# Shaping an antibody Fv against a Hyphomonadaceae toxin

The surface covered here is a helical stretch near the N-terminus of a toxin from Hyphomonadaceae, where charged side chains lie among small and hydrophobic ones. The binder is an antibody Fv, with VH and VL each numbered sequentially. All structures and binding outcomes are computed, and none is measured.

Target: MTSLRLTDDARRDLADIRAYTLGMHGRTQADRYMRVLREGLKTLRQHPAIGYPVEDIHPGYRCYQISFHRVFYKIFDDAIAVVAILHQSQLPESQFEERGFTDPNSPPEKDQT

Starting design: VH: QVQLVQSGAEVKKPGSSVKVSCKASGGTFSSYFISWVRQAPGQGLEWMGWIFPNYRKSNYAQKFQGRVIITADESSNTAYMELNSLKSEDTAVYYCAKTGLSGPGGGSDSDNRYLDIWGQGTMVTVSS VL: DIVLTQTPLSLPVSLGDQASISCRSSQSLLDDDGDTNLHWYLQKPGQSPKLLIYKVSNRASGVPDRFSGSGSGTDFTLKISRVEAEDLGVYFCSQTEEGFPLTFGAGTKLELK

Predicted structure:
């Protein structure tokens, strides 16, 4: 099974999503939504090609939408690197600029799950 | 440690507008709600609205709907509150305050639904 | 909106006294998770408010243990076991149940006799 790895930025994105959902809808809804995201990431790990290419944002990256969030990731031979999990209202281009480019030849960060 | 630093005091005429800034330092700006709360002289605290900067999602208290605009600039870690059509009863100290992931327990594990860090306040005086 | 009613509005004390401040909510603040988002803030003269107690009874960092909070449902109490000079100021209760809007009590001024 291909491993799925979250960058530090992607982990922070998950924490932000929980904080927002908690503030807006309470703990029960935050926990439910985080489960939806986790199940969607499991699906992505199982079917790495399920997302669509986003060449207009960054060459070699793909996007998979889970509910109100878009998962930006790249496929390597033995891993999926998730570099961002952005709310559909966020501007992906600005987030990629802030985080810098992932070198295509660099290994992804180790899976921390 | 997160700090919120607000712009300086302002004196305004009735009918004009004011825009107060709130700059966050020492932490991640996009990870928390920024609320605006005002306090008229000798009075209590009145919540005006908030923004989640990462999503640019704002909500306003009904009393201020239509007069207040709360925005954020992630590139400068700064939130703004603009109040239009000023009246003398808008004379108050305006505070920004945050909720976020960094609760009293520390770290990213927080169900933080309270205002844990406040700015120093900005006095806005509206006089004819 | 949820209305918070504080009593008393003014509380004259001598240093060393015990003080008790009440906050009553117009509706139950118990959320679906069994949590209660009732918080207390202290505003010292000439200063911004500062978080004192969160979620009914949890002291914020650096808050002395002479401060305690209690209550459930609609009735909440802040107690100071032995008032010190640095405790003088205005105490506000606040709620964030089911997110927004945030509301505040009118405040209780703790002042010297």

Each mutant is made from, and compared with, the best design so far, called the baseline. The first baseline is the starting design, which has no reliably predicted position on the toxin.

## 1. VH F33L and VH Y55F

The predicted effect of VH F33L with VH Y55F is unfavorable for binding. CDR-H1 loses an aromatic ring and CDR-H2 a hydroxyl. Neither design docks convincingly, so contacts cannot explain the difference.

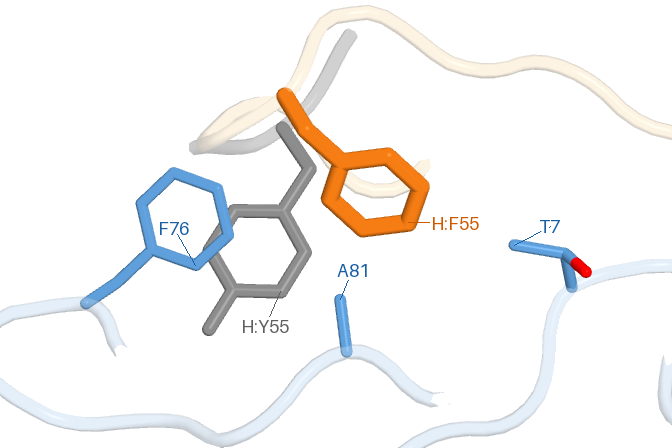
VH Y55F near target Thr7, Phe76 and Ala81, with the old binder laid onto the new pose (old side chain gray, new orange, target blue). Dashes in these pictures mark polar contacts in a single prediction; the text counts only contacts that most of the models share.

## 2. VH F33V

In simulations of the complex, the VH F33V mutant is predicted to bind less favorably than the baseline. Valine offers less hydrophobic surface than phenylalanine, which may matter, but the placement remains too uncertain to tell.

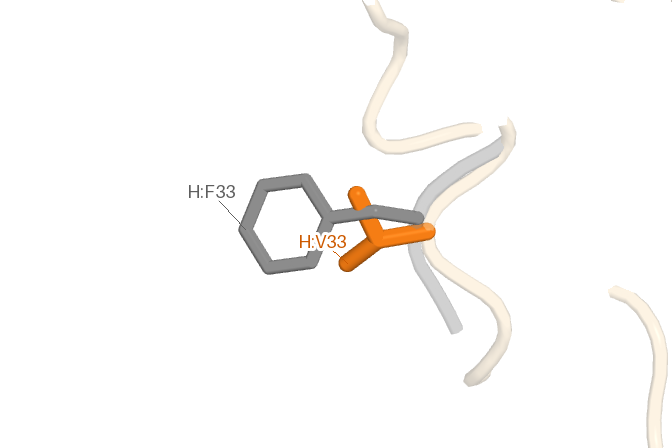
VH F33V, with the old binder laid onto the new pose and no target residue close enough to draw.

## 3. VH Y55N and VL D32N

Under VH Y55N and VL D32N, predicted binding is worse. Small, neutral amides replace a ring in CDR-H2 and a negative charge in CDR-L1. There are still no dependable contacts to interpret.

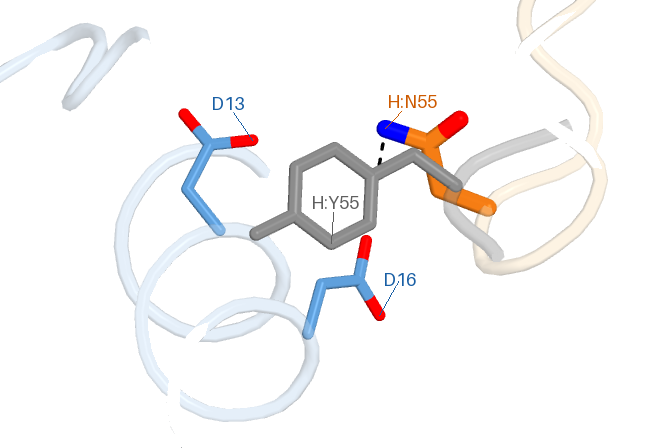
VH Y55N near target Asp13 and Asp16, with the old binder laid onto the new pose.

## 4. VH F52W

VH F52W has an unfavorable effect on modelled binding. Tryptophan enlarges this CDR-H2 side chain while keeping it aromatic, but the Fv stays without a clear binding mode.

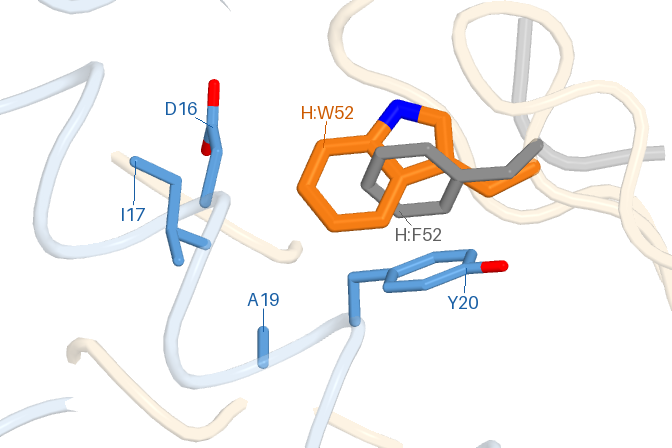
VH F52W beside target Asp16, Ile17, Ala19 and Tyr20.

## 5. VH Y55W and VH R56A

The mutant carrying VH Y55W and VH R56A is predicted to bind less favorably than the baseline. CDR-H2 gains a larger ring and loses a positive charge. The docking is again unresolved, leaving the cause open.

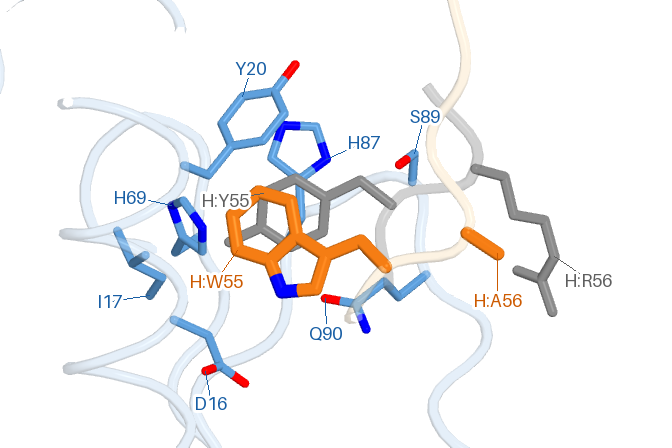
VH Y55W and VH R56A near target Asp16, Ile17, Tyr20, His69, His87, Ser89 and Gln90.

## 6. VH N112G

With VH N112G, predicted binding is far better, and a credible complex emerges. Gly112, in CDR-H3, only grazes target Leu22, so direct contact hardly explains the gain. Glycine has no side chain and permits unusual backbone angles, which may let the long loop settle against the helix.

In this complex, VH Phe52 rests against target Asp16, Ala19 and Tyr20, while VL Asp35 forms a salt bridge with target Arg27. This mutant becomes the baseline.

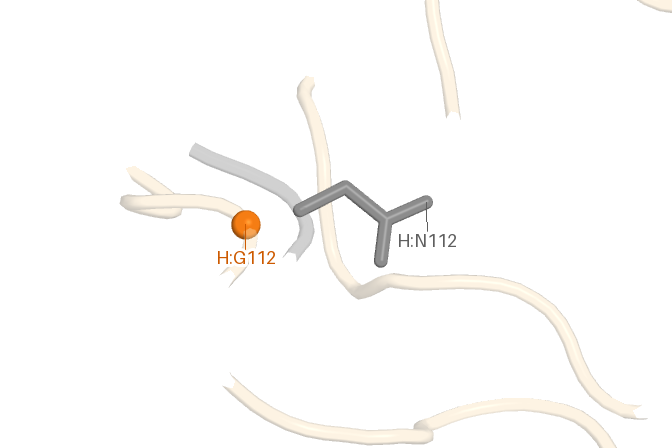
VH N112G, with no target residue close enough to draw.

## 7. VH F52W and VH T99K

The computed effect of VH F52W with VH T99K is strongly unfavorable, and the defined binding mode disappears. VH Phe52 lay against the helix, whereas VH Thr99 in CDR-H3 had no lasting target contact. Tryptophan may fit poorly, consistent with mutant 4, but the new lysine could also disturb its loop.

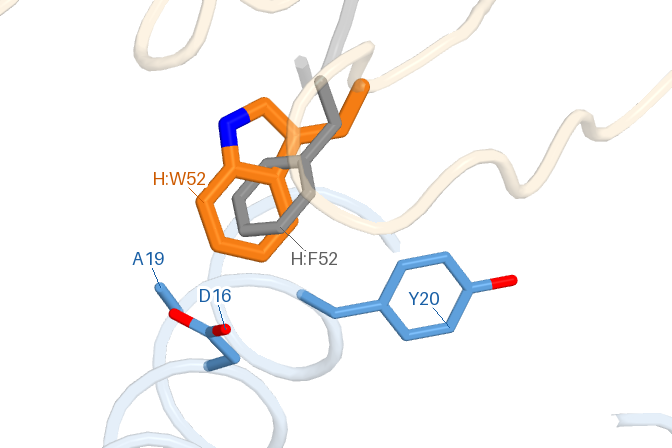
VH F52W beside target Asp16, Ala19 and Tyr20.

## 8. VH S110Y and VL D35L

In simulations, the mutant with VH S110Y and VL D35L is predicted to bind far less favorably than the baseline. In CDR-H3, Ser110 brushed target Arg18 and Leu22, and Tyr110 now leans on Arg18. In CDR-L1, uncharged Leu35 cannot keep the salt bridge to target Arg27.

The Fv also shifts. VH Asn54 and Tyr55 leave target Asp16, Tyr55 reaches target His87 and Gln90, and VH Trp50 moves from target Met24 to Gly23. The broken salt bridge is a plausible cause, although the substitutions are not separated here.

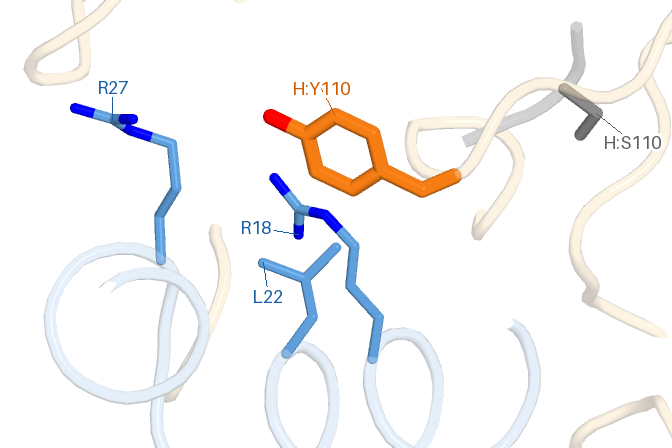
VH S110Y near target Arg18, Leu22 and Arg27, with the old binder laid onto the new pose.

## 9. VH F52N

Under VH F52N, predicted binding is far worse, and the Fv no longer docks reliably. A small polar amide probably cannot replace the broad nonpolar face that phenylalanine presents to target Asp16, Ala19 and Tyr20. This substitution stands alone, so the loss traces to position 52.

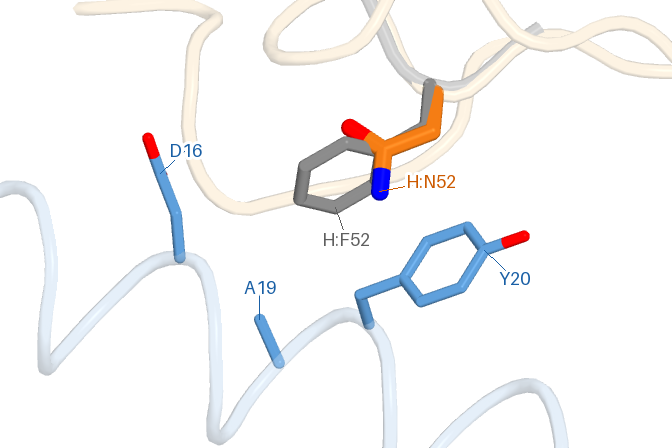
VH F52N beside target Asp16, Ala19 and Tyr20, with the mutant laid onto the earlier design's pose.

## 10. VH Y32H and VH T99E

Together, VH Y32H and VH T99E have a strongly unfavorable effect on predicted binding. Neither Tyr32 in CDR-H1 nor Thr99 in CDR-H3 holds the target steadily, yet the mutant loses its defined placement. Direct contacts do not explain this, though one or both residues may support the loops.

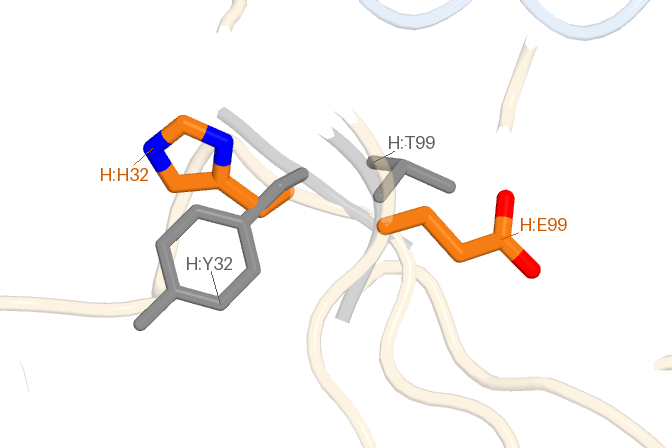
VH Y32H and VH T99E, with no target residue close enough to draw.

## 11. VH F52L and VL D35N

The mutant combining VH F52L and VL D35N is modelled to bind far less favorably than the baseline, with no trustworthy docking. Leucine lacks the flat ring that met target Ala19 and Tyr20, and asparagine lacks the charge that paired with target Arg27. Either loss could be responsible.

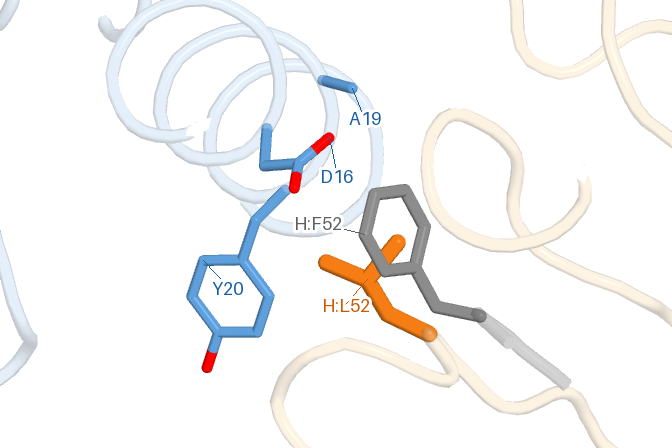
VH F52L beside target Asp16, Ala19 and Tyr20.

## 12. VH L101I and VL D33A

With VH L101I and VL D33A, predicted binding is better. In CDR-H3, Leu101 only skimmed target Ala19, whereas Ile101 sits against both Ala19 and Leu22. Its branching nearer the backbone may suit this hydrophobic patch.

In CDR-L1, Ala33 gives up the side-chain hydrogen bonds that Asp33 made to target Arg27 and Thr28. It still touches Arg27 and bonds to both residues through its backbone, so the carboxylate appears dispensable.

Elsewhere, VH Pro104 meets target Ala15, and VH Asp111 gains a salt bridge with target Arg18. VH Trp50 trades target Met24 for Gly23, which VL Phe100 leaves. Neither substitution can be credited alone, and both enter the baseline.

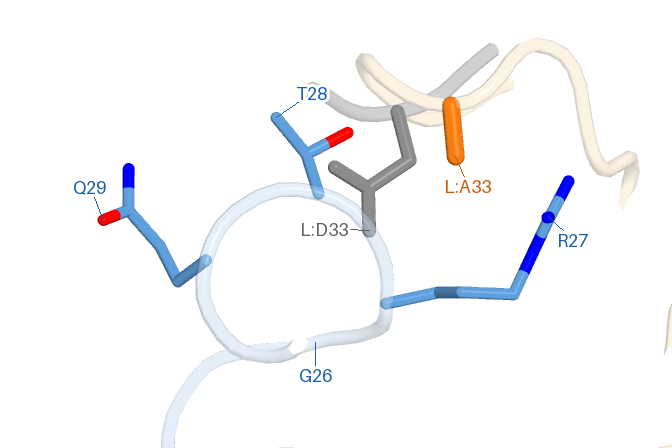
VL D33A beside target Gly26, Arg27, Thr28 and Gln29.

## 13. VL D35Q

The predicted effect of VL D35Q is strongly unfavorable. Neutral glutamine loses the salt bridge with target Arg27. The rest of CDR-L1 loosens too: Asp32 leaves target Thr28, and Ala33 loses its backbone hydrogen bonds. VH Asp111 picks up target Arg27 and Leu22 without making good the loss. Taken with the leucine and asparagine mutants, this suggests that a negative charge at VL position 35 anchors the loop.

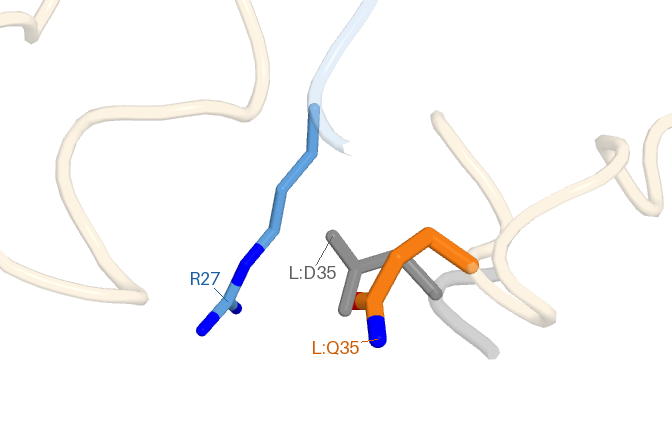
VL D35Q near target Arg27.

## 14. VH F52Y

In simulations, the VH F52Y mutant is expected to bind far less favorably than the baseline. Tyrosine keeps the contacts with target Asp16, Ala19 and Tyr20 and adds hydrogen bonds to Asp16. However, VH Ile101 loses target Leu22, and VH Pro104 loses target Ala15. Accommodating the hydroxyl may disturb the fit enough to outweigh the new bonds.

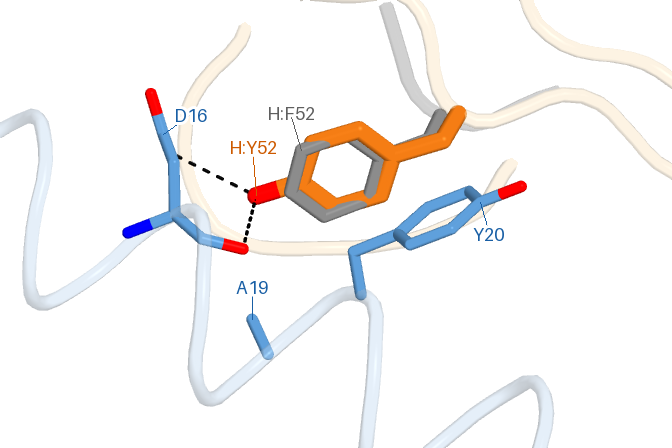
VH F52Y beside target Asp16, Ala19 and Tyr20.

## 15. VH F52S and VH G106S

Under VH F52S and VH G106S, predicted binding is far worse, and the placement becomes uncertain. Ser52 is probably too small and polar to cover the helix as phenylalanine does. Gly106 had no persistent target contact, but replacing it could restrict CDR-H3 and contribute as well.

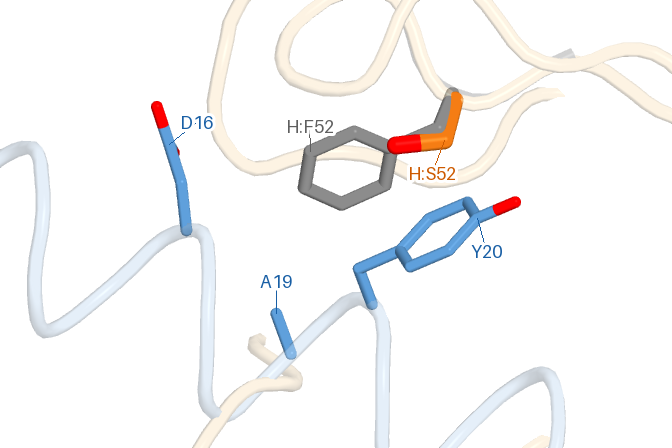
VH F52S beside target Asp16, Ala19 and Tyr20, with the mutant laid onto the earlier design's pose.

## 16. VH I101F

VH I101F is roughly neutral for predicted binding. Phenylalanine covers target Ala19 and Leu22 as isoleucine does, and VH Asp111 gains contact with Leu22. The patch seems to accept extra bulk without rewarding it, so the baseline keeps isoleucine.

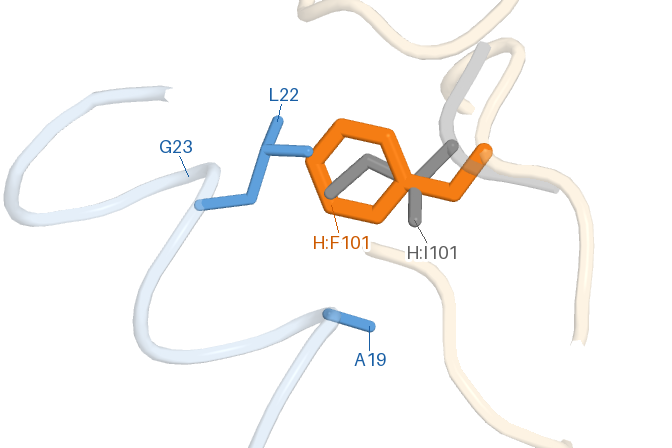
VH I101F beside target Ala19, Leu22 and Gly23.

## The resulting design

The best design is mutant 12, carrying VH N112G, VH L101I and VL D33A. It is predicted to bind far better than the starting design, with moderate confidence in the interface.

Final design: VH: QVQLVQSGAEVKKPGSSVKVSCKASGGTFSSYFISWVRQAPGQGLEWMGWIFPNYRKSNYAQKFQGRVIITADESSNTAYMELNSLKSEDTAVYYCAKTGISGPGGGSDSDGRYLDIWGQGTMVTVSS VL: DIVLTQTPLSLPVSLGDQASISCRSSQSLLDDAGDTNLHWYLQKPGQSPKLLIYKVSNRASGVPDRFSGSGSGTDFTLKISRVEAEDLGVYFCSQTEEGFPLTFGAGTKLELK

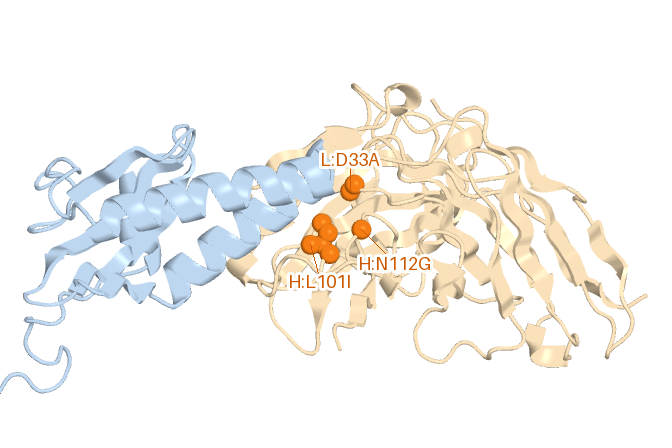
The final complex, with the target pale blue, the binder pale orange and side chains that differ from the start as orange spheres.

## What this target wants from a binder

The predictions favor phenylalanine at VH 52, against target Asp16, Ala19 and Tyr20, and aspartate at VL 35, paired with target Arg27. They also favor glycine at VH 112 and a hydrophobic side chain, isoleucine or phenylalanine, at VH 101 over target Ala19 and Leu22. Alanine suffices at VL 33, where the backbone supplies the hydrogen bonds.

Around these positions, VH Phe33, Trp50 and Tyr55 line the helix, VH Ser31 and Asn54 hydrogen-bond to target Asp16, and VH Asp109 and Asp111 pair with target Arg27 and Arg18, respectively. These roles rest mainly on modelled contacts.

The predictions argue against changing the size or polarity of VH Phe52, even by a hydroxyl, and against neutralizing VL Asp35. A charge at VH 99 also warrants caution, although it appears only alongside other substitutions.